# Mutational analysis of a minibinder against a DUF2147 domain-containing protein

Target, a DUF2147 domain-containing protein: MIKTTLSILGLSLVSTLALAADPLNGTKWKTIDDKTKQPLSVVQFTETSNGVLSAKIVDVFTPGEAQKCSKCVGKYQNKPLLGAQIIHGLKNTGKNTYDGGKITDPKNGKTYSFNAKMSNDGRTLNGRGYIGVSALGRSQTWIRVN

Starting minibinder: MPRVLTDEGKAALRALLARIRAKYGEEAVELFLESYVESQDPDSPDYNEDFVPEALFEEARKDFGIPRPASPYFRPAQ

Structure prediction before any mutation:
Amino acid sequence: MIKTTLSILGLSLVSTLALAADPLNGTKWKTIDDKTKQPLSVVQFTETSNGVLSAKIVDVFTPGEAQKCSKCVGKYQNKPLLGAQIIHGLKNTGKNTYDGGKITDPKNGKTYSFNAKMSNDGRTLNGRGYIGVSALGRSQTWIRVN
Amino acid sequence: MPRVLTDEGKAALRALLARIRAKYGEEAVELFLESYVESQDPDSPDYNEDFVPEALFEEARKDFGIPRPASPYFRPAQ
Repeated sequence: MIKTTLSILGLSLVSTLALAADPLNGTKWKTIDDKTKQPLSVVQFTETSNGVLSAKIVDVFTPGEAQKCSKCVGKYQNKPLLGAQIIHGLKNTGKNTYDGGKITDPKNGKTYSFNAKMSNDGRTLNGRGYIGVSALGRSQTWIRVN
Repeated sequence: MPRVLTDEGKAALRALLARIRAKYGEEAVELFLESYVESQDPDSPDYNEDFVPEALFEEARKDFGIPRPASPYFRPAQ
């Protein structure tokens, strides 16, 4: 004879596992030309579906001709810089590191592989654009503005 | 700590640049050289003597049939 067990209606704390937004989501960064040390733009990261990060230009500091990519070829030719998505496919890989991304340089319209590391205080972002392997690349340090 | 390439180090670097150019093109060579020059400057914040590991010089040297002398690819500056 099988005993009917009274289900304890445990108020399971169903912690809705609200996955916190990625630390990079919503952050804005001043891009700095590593040769002239001049600020070029502000980019904003957004987290898209599946936790993938992208970034678009939300402000441009360079005058006149830098508002369009007049020297680009392909998809960026004569497109406005403001609102252009320059980073896509970036994923958090732990320890404030991000990998798997692509970045497009609006000066020449070329797309490079991209990885990044955010500082522990969240105030700087070291981004590296490269061809094939990261040693064939160039880094910049971006400064957080928000 | 300043250091300079030996003659084998220069030959291995040329072989490495040729491999990069053949596989990835001239822009990749330019990107590599910018990073390499800064990595070898002790006054640069990007100073890193191990930017190109010795194994990569050895691979490039072998690919181009360059003889290995007895000395390493770097020596102290005089």

All structures and effects on binding described here came from computational prediction, not from laboratory measurement.

## Step 1: Phe32 to Ile

Mutating Phe32 to Ile in the binder's second helix was predicted to be deleterious. The phenylalanine had rested against target Leu136, whereas the mutant could not be placed confidently on the target. Hydrophobicity alone was apparently insufficient here, and the starting sequence remained the working design.

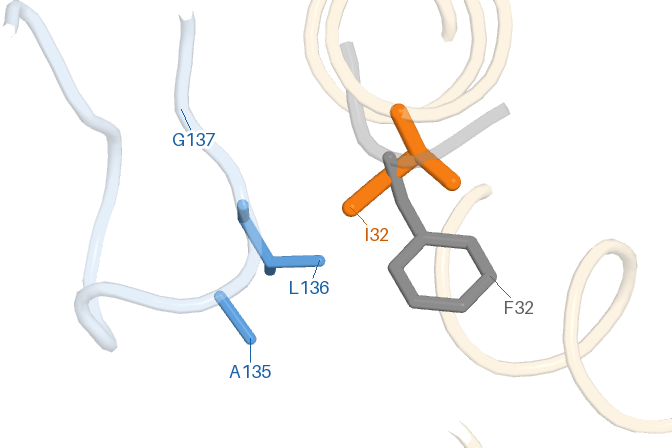
Phe32 to Ile, with the old side chain in gray, the new one in orange, and target Ala135, Leu136 and Gly137 in blue. Here and below, any dashes link polar atoms that lie close in one sampled model; the description keeps to bonds found in a majority of the models.

## Step 2: Phe32 to Val

Predicted binding was reduced by Phe32 to Val, and no reliable complex emerged. Valine, like isoleucine, is smaller than phenylalanine and branches next to the backbone, so it may have covered target Leu136 poorly.

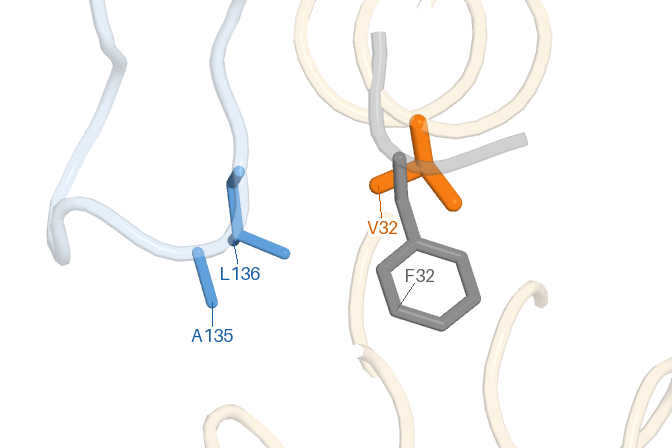
Phe32 to Val beside target Ala135 and Leu136.

## Step 3: Leu31 to Thr

Leu31 to Thr gave a large predicted loss. From the second helix, the leucine had contacted target Ile131, Leu136 and Gly137; the mutant's placement was uncertain. A short, polar side chain probably could not fill this nonpolar patch.

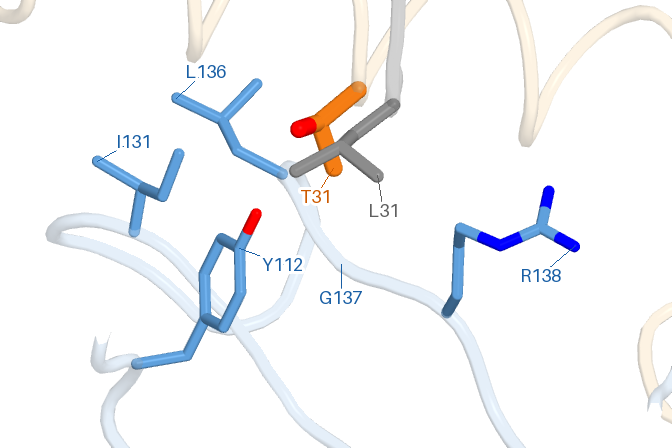
Leu31 to Thr near target Ile131, Leu136 and Gly137.

## Step 4: Ile20 to Leu

The Ile20 to Leu mutant, altered in the first helix, was expected to be a weaker binder. Isoleucine had touched target Leu136, but leucine yielded no dependable binding mode. Since the two are isomers, side-chain shape seemed to matter.

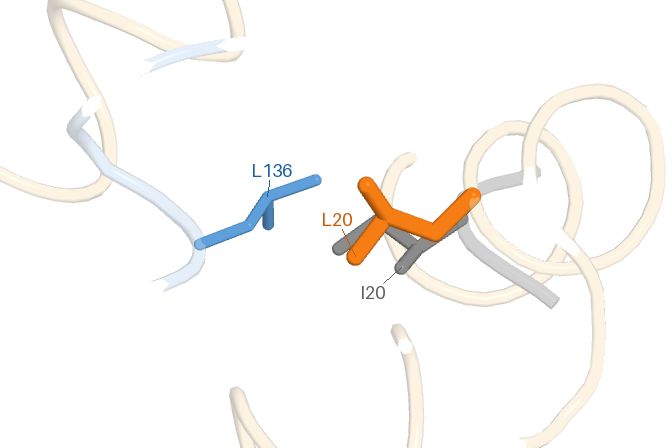
Ile20 to Leu beside target Leu136.

## Step 5: Glu54 to Pro

Glu54 to Pro, in the third helix, was predicted to be neutral and was not kept. Neither residue made a persistent target contact. Proline often disrupts helices, but this site appeared to tolerate it.

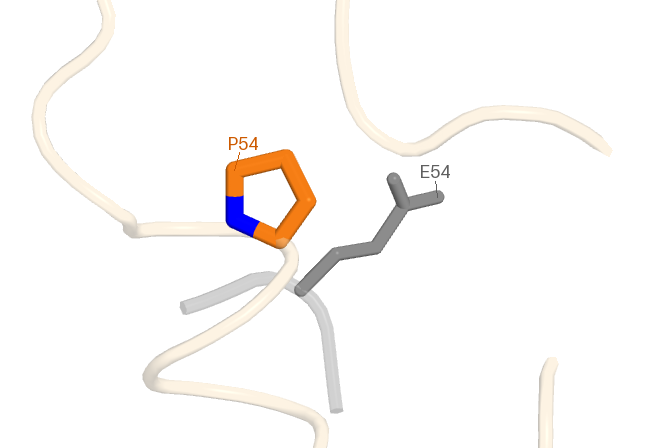
Glu54 to Pro, with the old binder overlaid on the new pose and no target residue near enough to draw.

## Step 6: Phe32 to Glu

The predicted effect of Phe32 to Glu was strongly negative. Without the ring that had met target Leu136, the binder had no well-defined position. Burying a carboxylate against leucine is costly, which may explain why glutamate fared worse than the hydrophobic replacements.

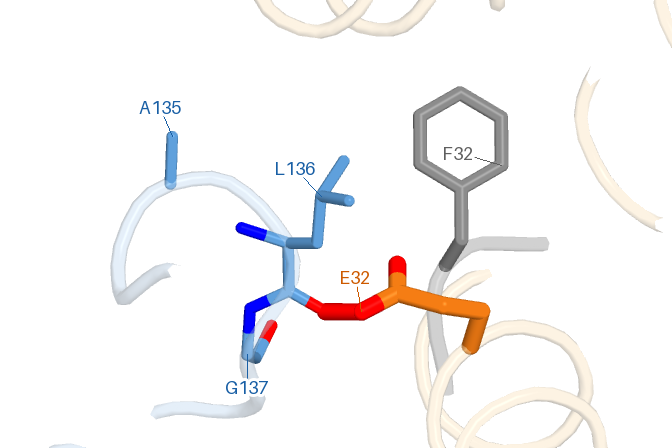
Phe32 to Glu near target Ala135, Leu136 and Gly137.

## Step 7: Leu31 to Val

Leu31 to Val produced a predicted loss, with no trustworthy model of the complex. Valine probably lacked leucine's reach across target Ile131, Leu136 and Gly137. The milder penalty than for similarly sized threonine suggested that nonpolar character also counted.

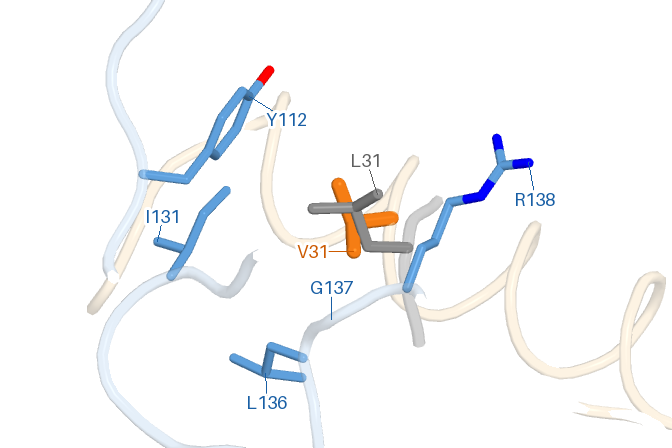
Leu31 to Val near target Ile131, Leu136 and Gly137.

## Step 8: Ala28 to Lys

Changing Ala28 to Lys in the second helix was predicted to be highly deleterious. The alanine methyl had sat against target Ile131, while the mutant's contacts could not be assigned. A long, charged side chain plausibly did not fit this close, nonpolar approach.

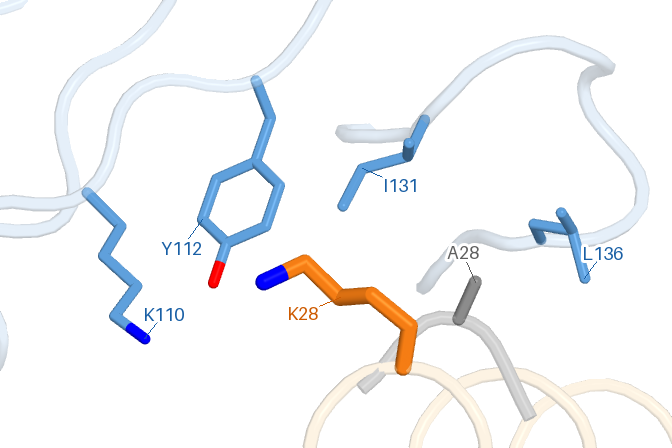
Ala28 to Lys with target Lys110, Tyr112, Ile131 and Leu136.

## Step 9: Ala28 to Ile

With Ala28 to Ile, predicted binding was reduced. Isoleucine is chemically compatible with target Ile131, the alanine's partner, yet no convincing complex resulted. Its added bulk may have held the helix away from the target.

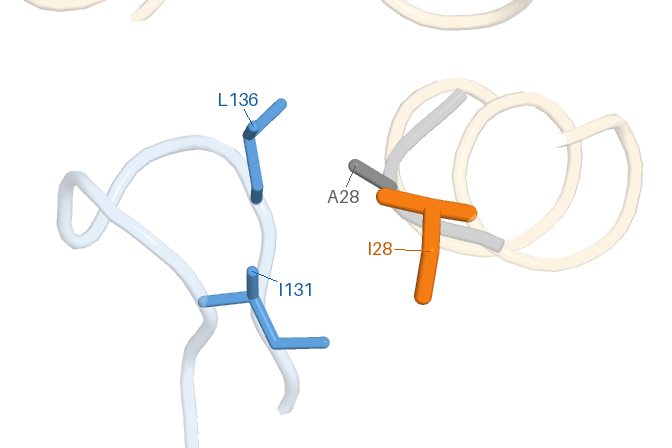
Ala28 to Ile beside target Ile131 and Leu136.

## Step 10: Leu31 to Pro

Leu31 to Pro had a strongly negative predicted effect and left the binding mode unresolved. Proline lacks a backbone amide hydrogen, so it probably distorted the helix as well as giving up leucine's packing against target Ile131, Leu136 and Gly137.

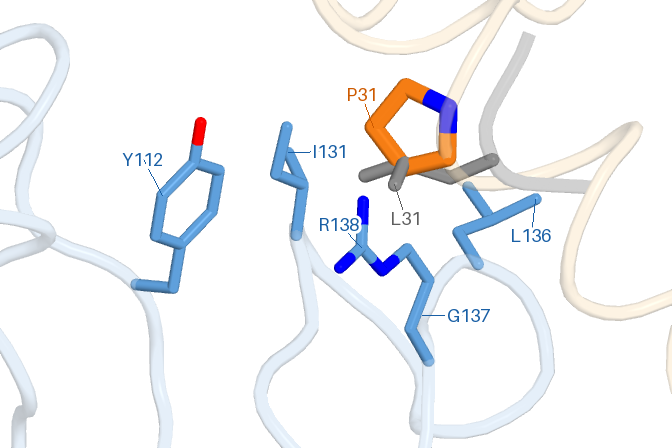
Leu31 to Pro near target Ile131, Leu136 and Gly137.

## Step 11: Glu27 to Val

Glu27 to Val was predicted to be deleterious. This second-helix glutamate had formed a salt bridge with target Lys110 and a hydrogen bond to target Tyr112, while lying against that tyrosine and target Ile131. The mutant was not reliably positioned, perhaps because valine could supply neither polar interaction.

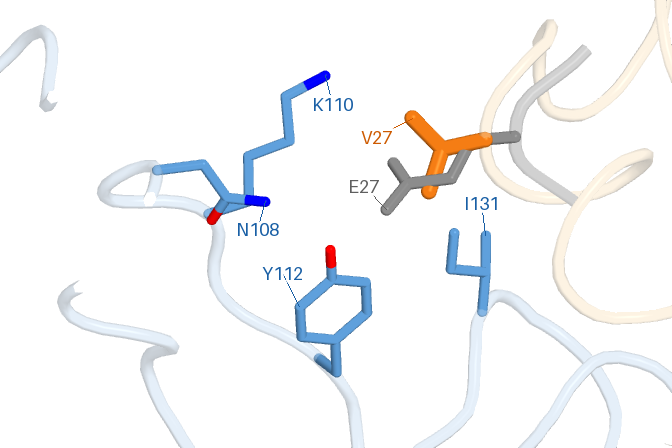
Glu27 to Val with target Asn108, Lys110, Tyr112 and Ile131.

## Step 12: Ala28 to Trp

The Ala28 to Trp mutant was expected to be a much weaker binder. No credible arrangement was found for it, presumably because an indole ring could not occupy the space where a methyl had met target Ile131.

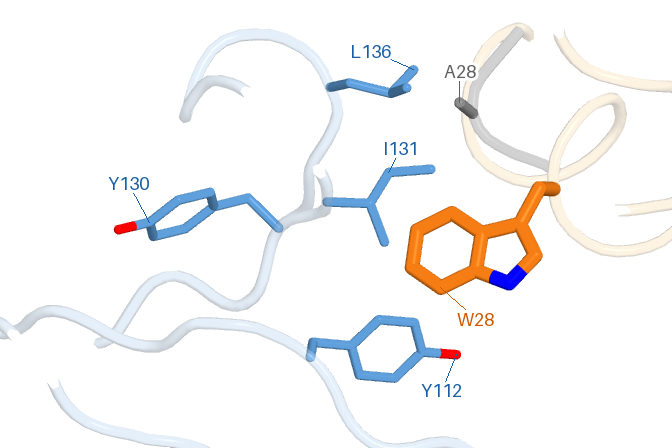
Ala28 to Trp with target Tyr112, Tyr130, Ile131 and Leu136.

## Step 13: Ala28 to Arg

A large predicted loss followed from Ala28 to Arg, and the interface could not be modelled with confidence. As with lysine, length and charge probably conflicted with close packing against target Ile131. The working design was still the starting sequence.

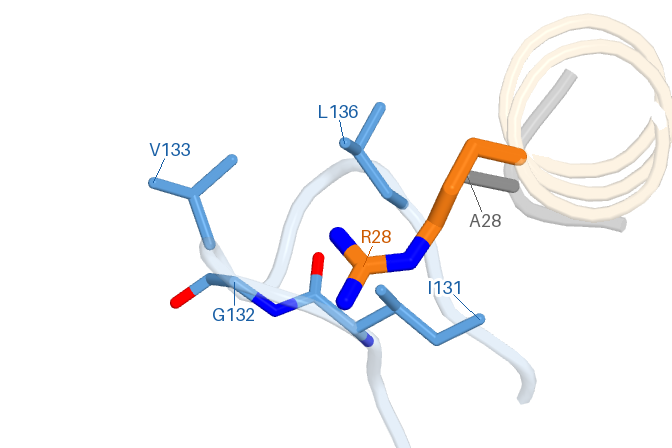
Ala28 to Arg overlaid on the earlier design's pose, with target Ile131, Gly132, Val133 and Leu136.

## Step 14: Ala12 to Leu

Predicted binding was greatly improved by Ala12 to Leu in the first helix, and the mutation entered the working design. Neither residue contacted the target consistently, so direct contacts did not explain the result.

Elsewhere, binder loop residue Asp46 gained packing against target Gln140 and a hydrogen bond to the backbone of target Thr141, although it also approached the like-charged target Asp34. Binder Glu34 lost its salt bridge with target Lys35. The larger leucine may have improved the binder's own packing and thereby repositioned the loop.

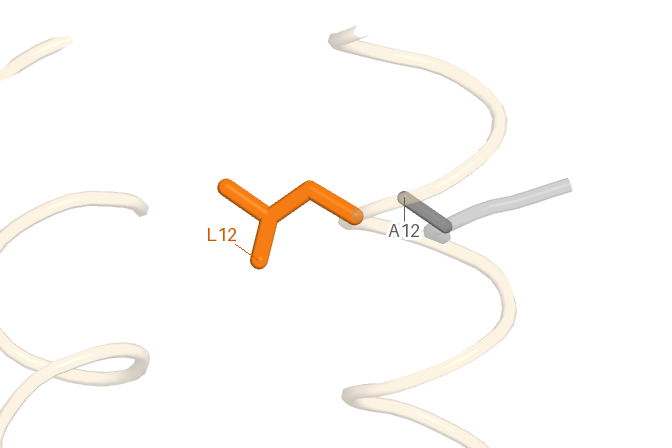
Ala12 to Leu, with no target residue close enough to show.

## Step 15: Asp63 to Tyr

Asp63 to Tyr, in the third helix, was predicted to be beneficial and was carried forward alongside Leu12. Aspartate had touched only target Val133, whereas tyrosine covered target Gly132 too. An aromatic ring probably suited this nonpolar loop better than a carboxylate. The backbone of binder Tyr47 also gained a hydrogen bond to target Asn126, and binder Glu49 a salt bridge with target Lys117.

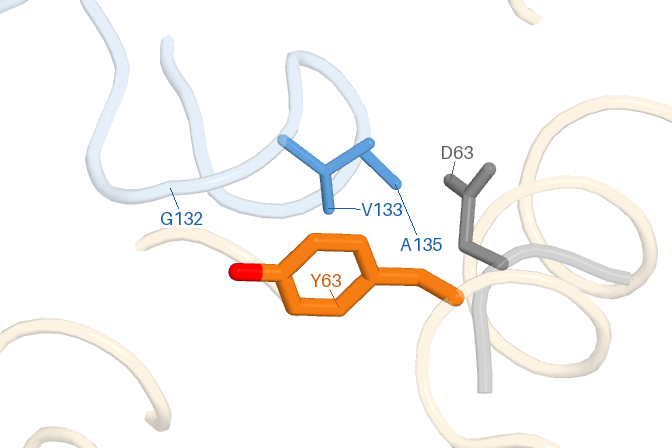
Asp63 to Tyr beside target Gly132, Val133 and Ala135.

## Step 16: Ser35 to Tyr

Ser35 to Tyr sharply reduced predicted binding relative to the working design. The second-helix serine had hydrogen-bonded to target Arg128 and the backbone of target Gly137; tyrosine merely leaned against the arginine. Binder Pro45 now touched target Lys37, but both it and binder Asp46 lost their hydrogen bonds to target Thr141, and Asp46 left target Gln140. The bulky ring seemed to disrupt a snug polar site and displace the loop.

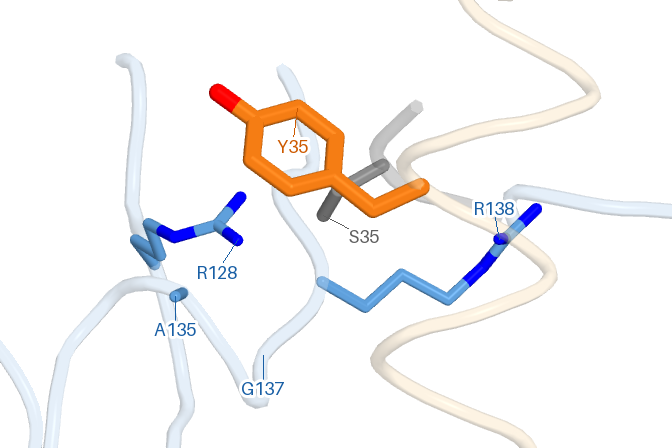
Ser35 to Tyr with target Arg128, Ala135, Gly137 and Arg138.

## Step 17: Asp46 to Ser

Predicted binding was essentially unchanged by the loop mutation Asp46 to Ser, which was not adopted. Aspartate had made a salt bridge with target Lys37 besides its contacts with target Gln140 and Thr141; serine only grazed target Asn126 and Ser139. Binder Tyr47 and Asn48 lost their interactions with target Asn126, while binder Glu59 gained packing against target Ser134. The lost contacts may have contributed little or been offset.

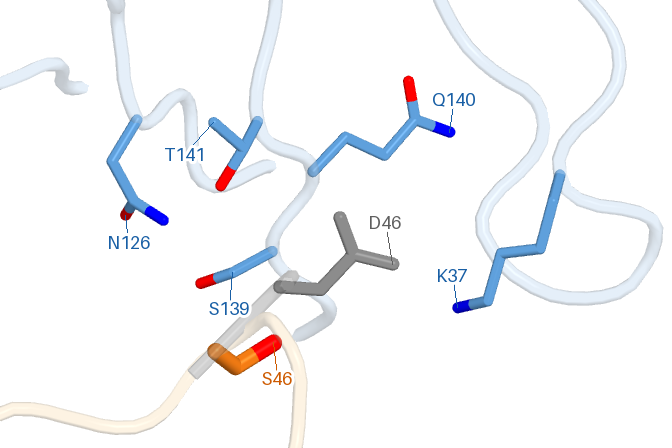
Asp46 to Ser with target Lys37, Asn126, Ser139, Gln140 and Thr141.

## Step 18: Pro45 to Gln

Pro45 to Gln, in the same loop, was predicted to be neutral, and proline was retained. Its backbone had hydrogen-bonded to target Thr141, whereas glutamine found no lasting partner. Binder Asp46 lost its contacts with target Gln140 and Thr141, binder Tyr47 traded its hydrogen bond to target Asn126 for packing, and binder Glu59 settled against target Ser134. The loop's contacts again appeared exchangeable.

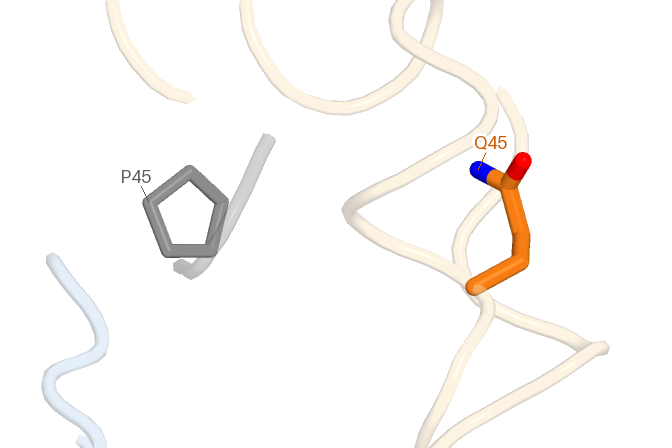
Pro45 to Gln, with the old binder overlaid on the new pose and no target residue near enough to draw.

## Final design: Ala12 to Leu and Asp63 to Tyr

The best design combined Ala12 to Leu with Asp63 to Tyr. It had a confidently modelled interface and was expected to be a much stronger binder than the starting sequence.

Final sequence: MPRVLTDEGKALLRALLARIRAKYGEEAVELFLESYVESQDPDSPDYNEDFVPEALFEEARKYFGIPRPASPYFRPAQ

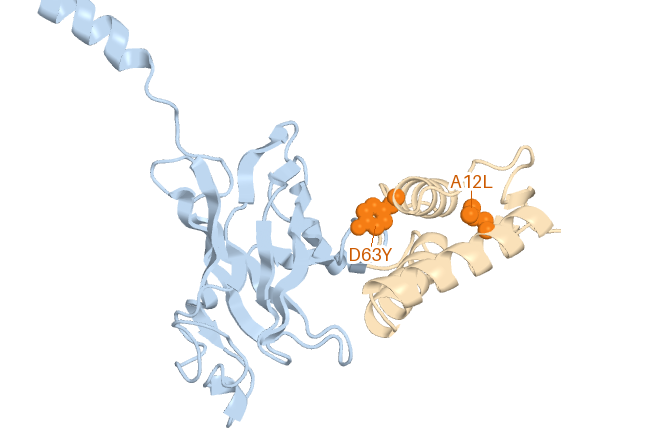
The final complex, with the target in pale blue, the binder in pale orange, and binder Leu12 and Tyr63 as orange spheres.

The predictions favored a closely fitted nonpolar surface over the target segment from Ile131 to Gly137. Binder Ile20, Leu31 and Phe32 outperformed every replacement tried, and binder Tyr24, which was never varied, shared that surface. At its edges, the preferred residues were an acidic Glu27 facing target Lys110 and Tyr112, and a small, hydrogen-bonding Ser35 facing target Arg128 and Gly137. Predicted gains came from aromatic Tyr63 over target Gly132 and Val133 and, apparently indirectly, from Leu12.

Binder positions 45, 46 and 54 each tolerated the one mutation tested. The predictions argued against enlarging binder Ala28, placing a bulky ring at position 35, removing the carboxylate at position 27, or introducing smaller, polar or helix-breaking residues into the nonpolar contact at positions 31 and 32.